Substitutions in a nanobody designed against the toxin HicA

The target, toxin HicA from an Actinomycetes bacterium: MKKIEKSLRNLRNNPENAQFAELLAVCVYFFGKPHRHGGSHIVFRTGLLEDPRIVIQARGKSAMGYQVRQLLMLIDKMERDSSHD

The starting nanobody: QVQLQESGGGLVQAGGSLRLSCAASGSISSLDGMGWYRQAPGKEREFVAGIPPFRISKYADSVKGRFTISRDNAKNTVYLQMNSLKPEDTAVYYCAVLRSEGILQALTNIEGYDYWGQGTQVTVSS

Predicted structure:
Amino acid sequence: MKKIEKSLRNLRNNPENAQFAELLAVCVYFFGKPHRHGGSHIVFRTGLLEDPRIVIQARGKSAMGYQVRQLLMLIDKMERDSSHD
Amino acid sequence: QVQLQESGGGLVQAGGSLRLSCAASGSISSLDGMGWYRQAPGKEREFVAGIPPFRISKYADSVKGRFTISRDNAKNTVYLQMNSLKPEDTAVYYCAVLRSEGILQALTNIEGYDYWGQGTQVTVSS
């Protein structure tokens, strides 16, 4: 748990220089086992109607910044929706 | 370590209502899932309702429309509102904390629940 909390914090603090391993770990924690989709793409089913999939891929050891931002926007949206206020 | 304490069980007539509470203490996180399971005499423990971080709850088919799970993260407490109770709902109800990969999709997987309360008895008379 502390490891996932730290990884999520690291992604939020510096999405443009994030490690792929941390992006992957956070995705696996929320969405479970990924599906490969031809080549280097890793696909997660979110179970969410409006955002049914998240696609990530490594660039060496680095995450792609726009994919990190997409994940963070989804998490932020989920947090807002669960407040029901 | 997480400790869970259920309350709110008791004896109620068929058609009645009860509200169960589960207070969590210790190393609990808003990123944990929480769920209710029940066990009737001679039966295996079965899923009743679960609430993941940030998303909609899930229910066993037998309780849909009658039971509502809710969560207060500020108090680290999960609730189970049980309406239109039937004799078949008679069981010991257990609260549990889910810490599993795929947290948003693992609510019905009993093996993902690491911490369990001692249970509270619900008895529904006909």

In the starting complex, nanobody residues 101 to 104, in CDR3, ran alongside the target's V28 to F31, largely held by hydrogen bonds between the backbones. F54 of CDR2 rested against the target's F30, M78 and E79, while S29 and L31 of CDR1 met its N-terminal M1 and E5. Numbering is sequential along each chain and follows no antibody scheme. All structures and changes in binding described here were computed, not measured. Each trial was compared with the parent sequence, meaning the best design up to that point.

The first trial tested S100W in CDR3, which, per the model, probably lowered affinity by a large margin. The serine had only grazed the target's Y29, and the variant could not be placed reliably on the target. The bulky indole may have crowded the neighbouring CDR3 residues. The serine was kept.

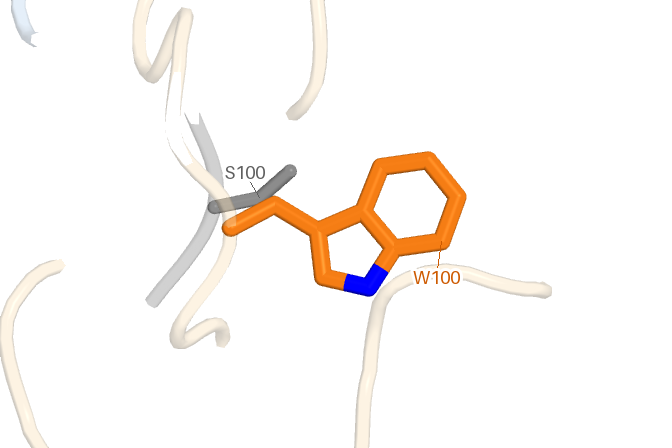
S100W, with no target residue near enough to be drawn; in the close-ups, old side chains are gray, new ones orange and target residues blue. These views use one predicted model apiece and draw its polar contacts as dashes; the discussion ignores those that don't recur across predictions.

With D32N in CDR1, the target was predicted to be engaged less well than by the parent sequence. The aspartate had made only marginal contact with the target's M1 and Y29, and replacing its charged carboxylate with a neutral amide left no dependable model of the complex. The substitution was not adopted.

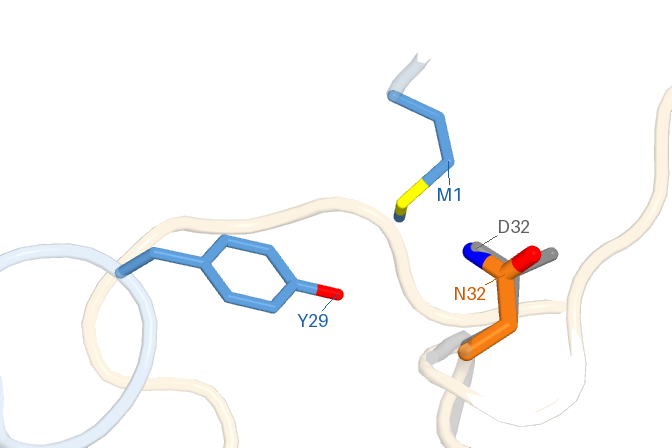
D32N beside the target's M1 and Y29.

According to the prediction, the D32L variant bound worse than the parent sequence. A hydrophobic side chain near the target's M1 and Y29 likewise gave no well-defined complex, and the aspartate's faint contacts did not explain either loss. The starting design remained the parent.

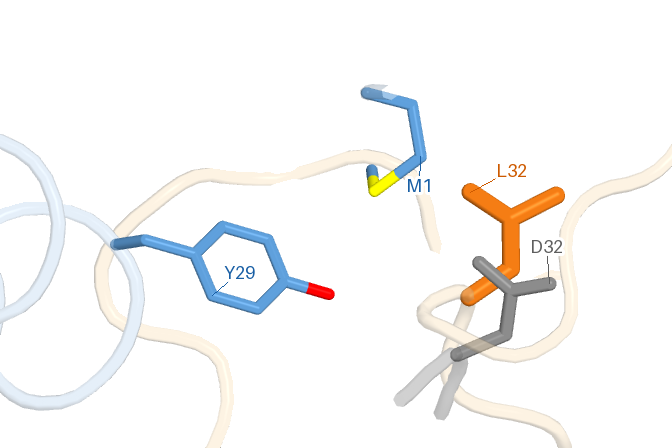
D32L beside the target's M1 and Y29.

In this model, I103V in CDR3 appeared to leave the nanobody better at binding. Like the isoleucine, the valine lay against the target's Y29 and F30 and formed backbone hydrogen bonds with both. Elsewhere, the nanobody's L31 gained contact with the target's L8. Valine keeps the β-branching that suits an extended backbone, and being a carbon shorter it may have fitted more easily against the aromatic rings. I103V was carried forward.

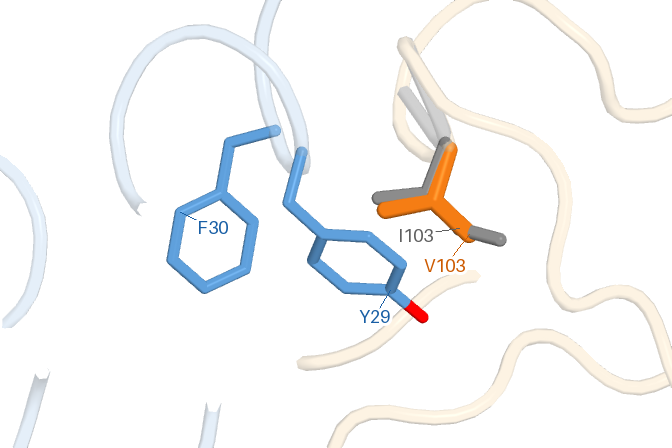
I103V with the target's Y29 and F30.

The next trial combined P53L in CDR2 with G112A in CDR3, and the pair probably raised affinity, per the model. The proline had scarcely reached the target's F30, whereas the leucine lay against its K2 and Y29 and made a backbone hydrogen bond to Y29. Leucine offers a longer nonpolar side chain and a backbone NH that proline lacks. Position 112 had no lasting target contact before or after.

The nanobody also shifted on the target. Its D32 gained packing and a backbone hydrogen bond with the target's Y29, and its F54 reached I4, while its S29 left M1 and E5. Neither substitution could be credited alone, and both entered the parent sequence.

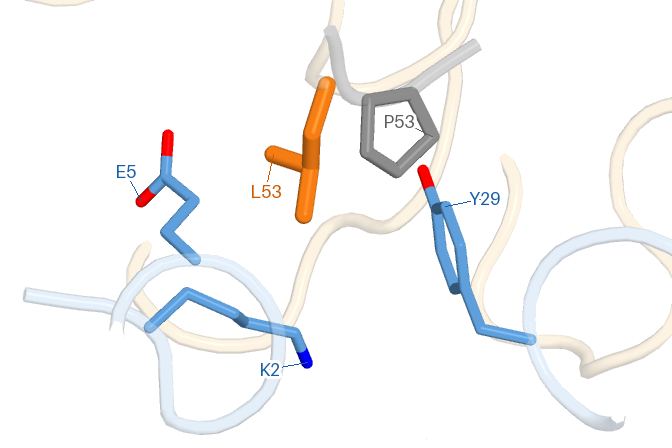
P53L with the target's K2, E5 and Y29, the old nanobody laid onto the new pose.

With E101G in CDR3, predicted engagement of the target was far poorer than for the parent sequence. The glutamate had rested against the target's V28, and the glycine variant had no reliable placement. Glycine removes that packing surface and may also have loosened the segment that pairs with the target's backbone. E101 stayed.

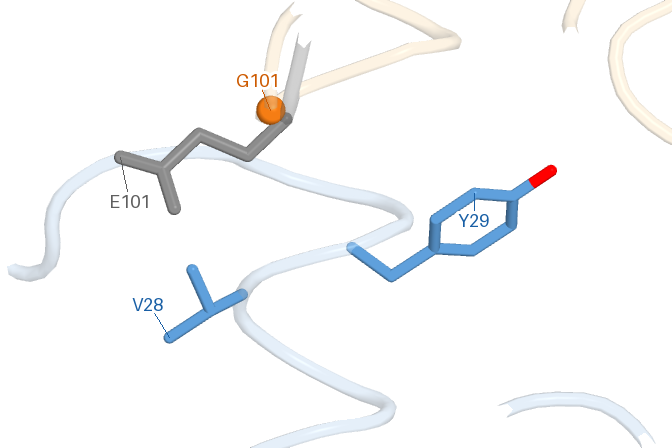
E101G near the target's V28 and Y29.

D32N was then tried on the current parent sequence, and according to the prediction this variant bound better. The aspartate had by now formed a salt bridge with the target's K2. The asparagine gave this up but kept the packing and backbone hydrogen bond with the target's Y29, so the contacts alone did not explain the gain. A neutral amide may have been cheaper to bury in the shifted pose, which would account for the opposite result earlier. D32N was carried forward.

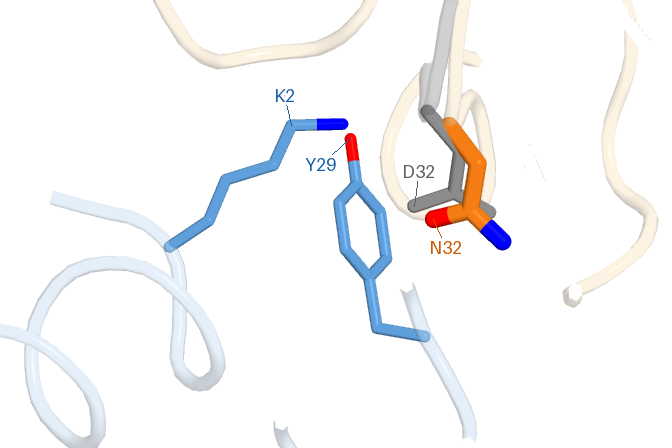
D32N with the target's K2 and Y29.

E101G was repeated with N32 present, and in this model it appeared to leave the nanobody much worse at binding. Once more, removing the side chain that lay against the target's V28 left the complex poorly defined. The glutamate, whose value evidently held in both backgrounds, was retained.

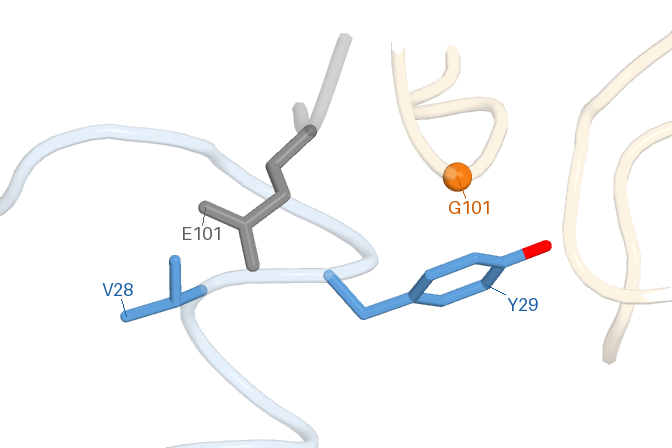
E101G near the target's V28 and Y29, the variant laid onto the earlier design's pose.

Per the model, L31A in CDR1 probably lowered affinity sharply. The backbone at this position had hydrogen-bonded to the target's K2 and now bonded to its Y29. The nanobody's S29 also lost K2, its N32 lost Y29, and its R55 came near the like-charged R12 of the target. These scattered changes suggested that the leucine's bulk had helped to hold CDR1 in shape. The parent was unchanged.

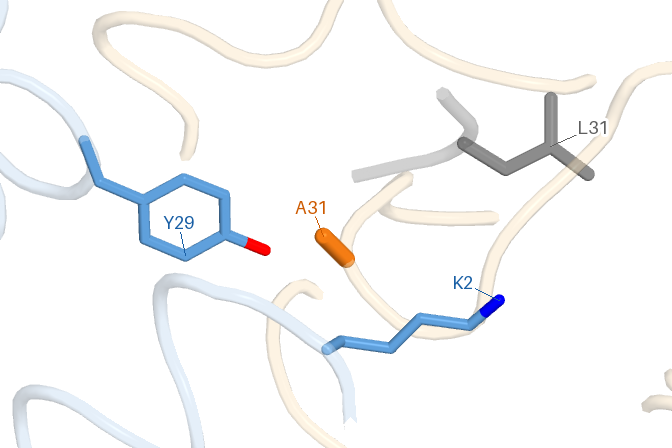
L31A with the target's K2 and Y29, the old nanobody laid onto the new pose.

With I56Q in CDR2, the target was predicted to be engaged far less well than by the parent sequence. The isoleucine had covered the target's F30, M78 and E79. The glutamine lay against M78, E79 and S82 and hydrogen-bonded to the backbone of M78 and E79, but it no longer reached F30. The nanobody's R55 also gained a salt bridge with the target's E79. These polar gains apparently could not replace nonpolar cover of the phenylalanine, and I56 was kept.

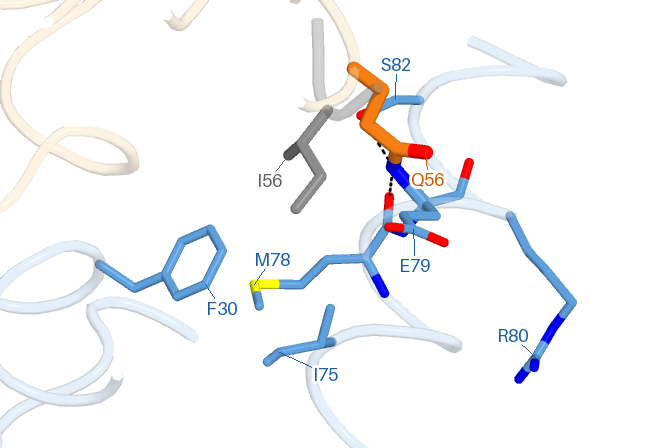
I56Q with target residues including F30, M78, E79 and S82.

According to the prediction, a variant carrying L53D in CDR2 and G102S in CDR3 bound far worse than the parent sequence. No trustworthy complex was obtained. The aspartate put a charge where leucine had lain against the target's K2 and Y29, and the serine added a side chain where the backbone had paired closely with its V28 and Y29. Either could have been responsible, and both were discarded.

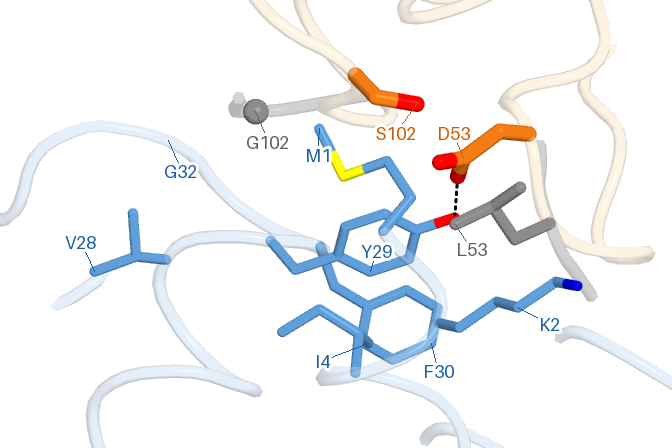
L53D and G102S with target residues including K2, V28, Y29 and F30.

In this model, S57G in CDR2 together with L104I in CDR3 appeared to leave binding about the same. The glycine preserved the hydrogen bond to the target's S82, which came from the backbone and needed no side chain. The isoleucine, an isomer of leucine, preserved backbone pairing with the target's F30 and nonpolar contact with F30, F31 and M78. The pair was tolerated but not adopted.

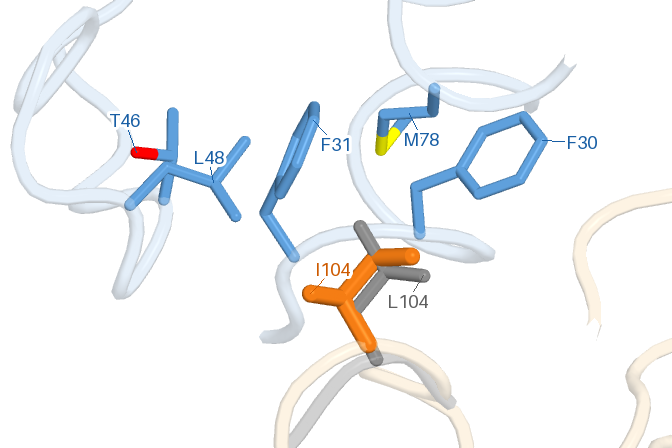
L104I with target residues including F30, F31 and M78.

Per the model, L53F probably reduced affinity. The phenylalanine kept the contact with the target's K2 and the backbone hydrogen bond to Y29, but its side chain now lay against E5 instead of Y29. The rigid ring seemed less able than leucine to settle beside the tyrosine, and L53 remained.

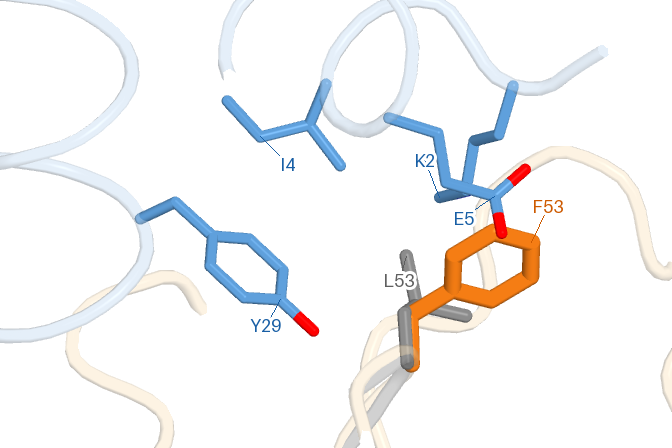
L53F with the target's K2, I4, E5 and Y29.

With I56W and S57T in CDR2, predicted engagement was weaker than for the parent sequence. The tryptophan retained the target's F30, M78 and E79, extended to I75 and S82, and hydrogen-bonded to E79 and S82. The threonine, however, lost the serine's bond to S82, and CDR1 lost backbone hydrogen bonds to the target's K2 and Y29. A broader contact at one edge may have come at the expense of the other, although the two substitutions were not separated. Neither was kept.

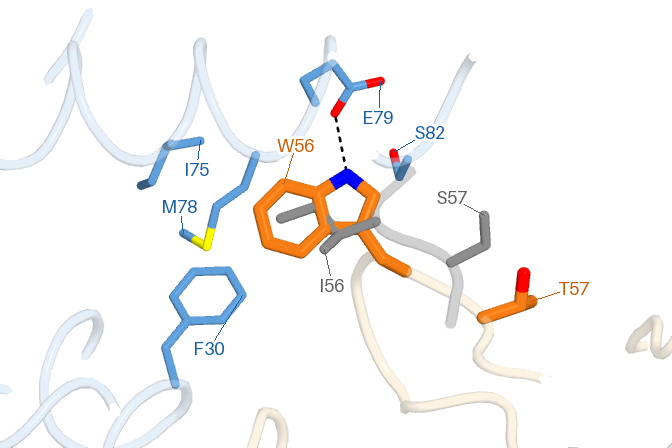
I56W and S57T with the target's F30, I75, M78, E79 and S82.

According to the prediction, the P52V variant, altered in CDR2, bound much worse than the parent sequence. The valine lay against the target's Y29, which the proline had only brushed. CDR1 rearranged, however, forming new contacts with the target's I4, E5 and Y29 while its S29 and L31 lost their hydrogen bonds to K2 and its N32 lost that to Y29. The proline's rigidity may have supported the neighbouring loops, and it was retained.

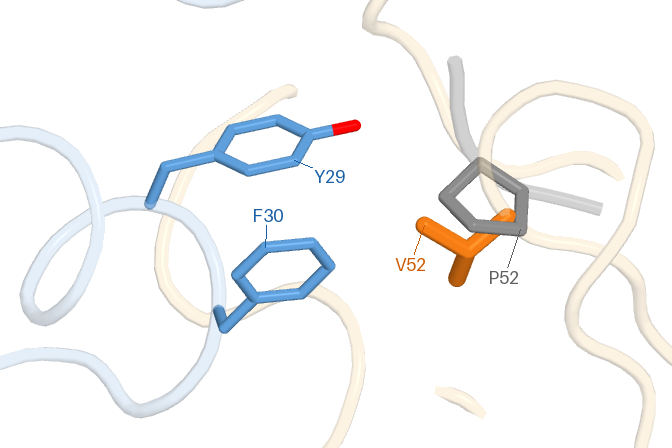
P52V with the target's Y29 and F30.

In this model, L31I appeared to leave the nanobody no better or worse at binding. The isoleucine made no persistent target contact, and the backbone hydrogen bonds from nanobody positions 29 and 31 to the target's K2 disappeared. Because L31A had lost the same bonds and fared far worse, hydrophobic bulk at position 31 seemed to matter more than those bonds did. The parent sequence stood.

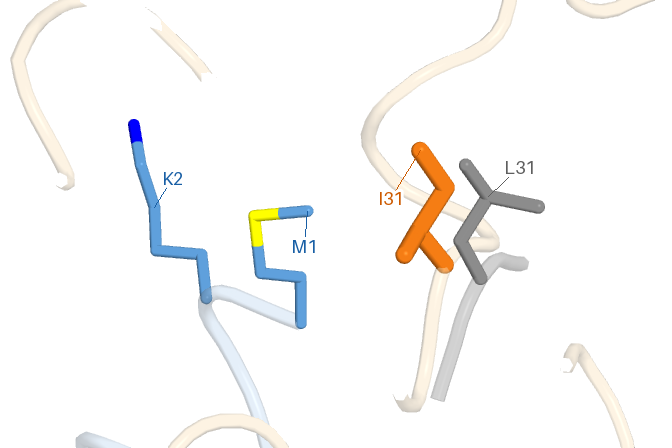
L31I near the target's M1 and K2.

I28T in CDR1 was paired with G102P in CDR3, and per the model the two probably lowered affinity greatly. The threonine lost the isoleucine's backbone hydrogen bond to the target's K2. The proline touched the target's F31 and G32 but lost the glycine's backbone pairing with V28 and Y29, while the nanobody's E101 left V28 and its V103 left F30. Proline has no backbone NH to donate, making it the likelier cause, though it was not tested alone. Both were discarded.

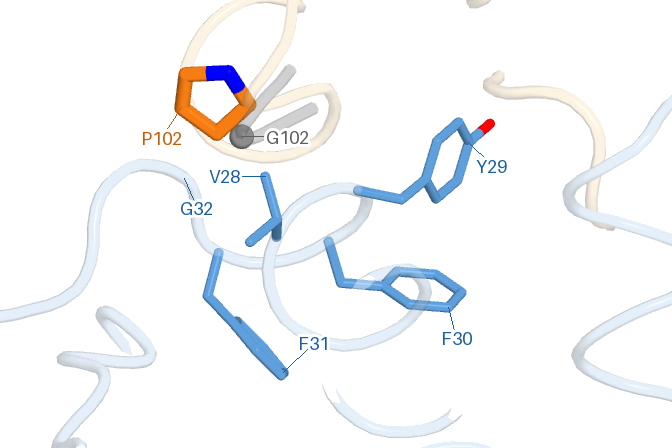
G102P with the target's V28, Y29, F30, F31 and G32.

The best design overall therefore carried D32N, P53L, I103V and G112A. It was predicted to bind far better than the starting nanobody, with a confidently modelled interface.

Its sequence: QVQLQESGGGLVQAGGSLRLSCAASGSISSLNGMGWYRQAPGKEREFVAGIPLFRISKYADSVKGRFTISRDNAKNTVYLQMNSLKPEDTAVYYCAVLRSEGVLQALTNIEAYDYWGQGTQVTVSS

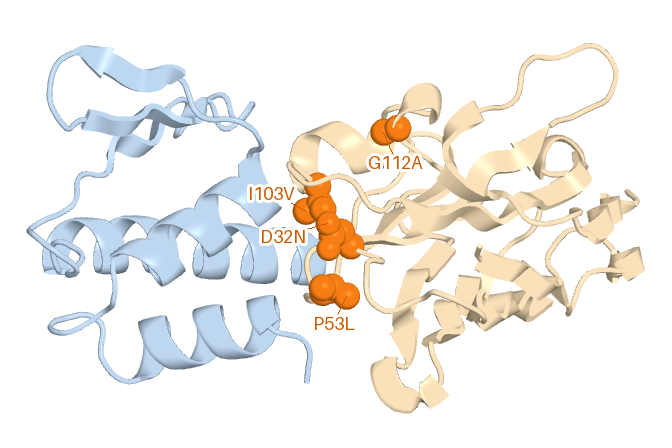
The final complex, with the target pale blue, the nanobody pale orange and side chains that differ from the start shown as orange spheres.

The predictions favored a binder that paired its backbone with the target's helical V28 to F30 and covered the nonpolar surface around Y29, F30, F31 and M78. In CDR3, this meant E101 against V28, glycine at 102, a compact valine at 103 and a branched hydrophobic residue at 104. In CDR2, they favored proline at 52, leucine at 53 beside the target's K2 and Y29, and isoleucine at 56 over its F30, M78 and E79. The nanobody's F54, never varied, spanned the target's I4, E5, L8, Y29 and F30. CDR1 did best with leucine or isoleucine at 31 and, once the pose had shifted, a neutral asparagine at 32.

The same predictions argued against tryptophan at 100, glycine at 101, alanine at 31, valine at 52, phenylalanine at 53 and glutamine at 56. Replacing G102 also looked risky, though it was only tried alongside other substitutions. Added hydrogen bonds and salt bridges were poor guides to predicted affinity, and the designs that fared best kept the CDR3 backbone pairing intact with closely fitting nonpolar side chains around it.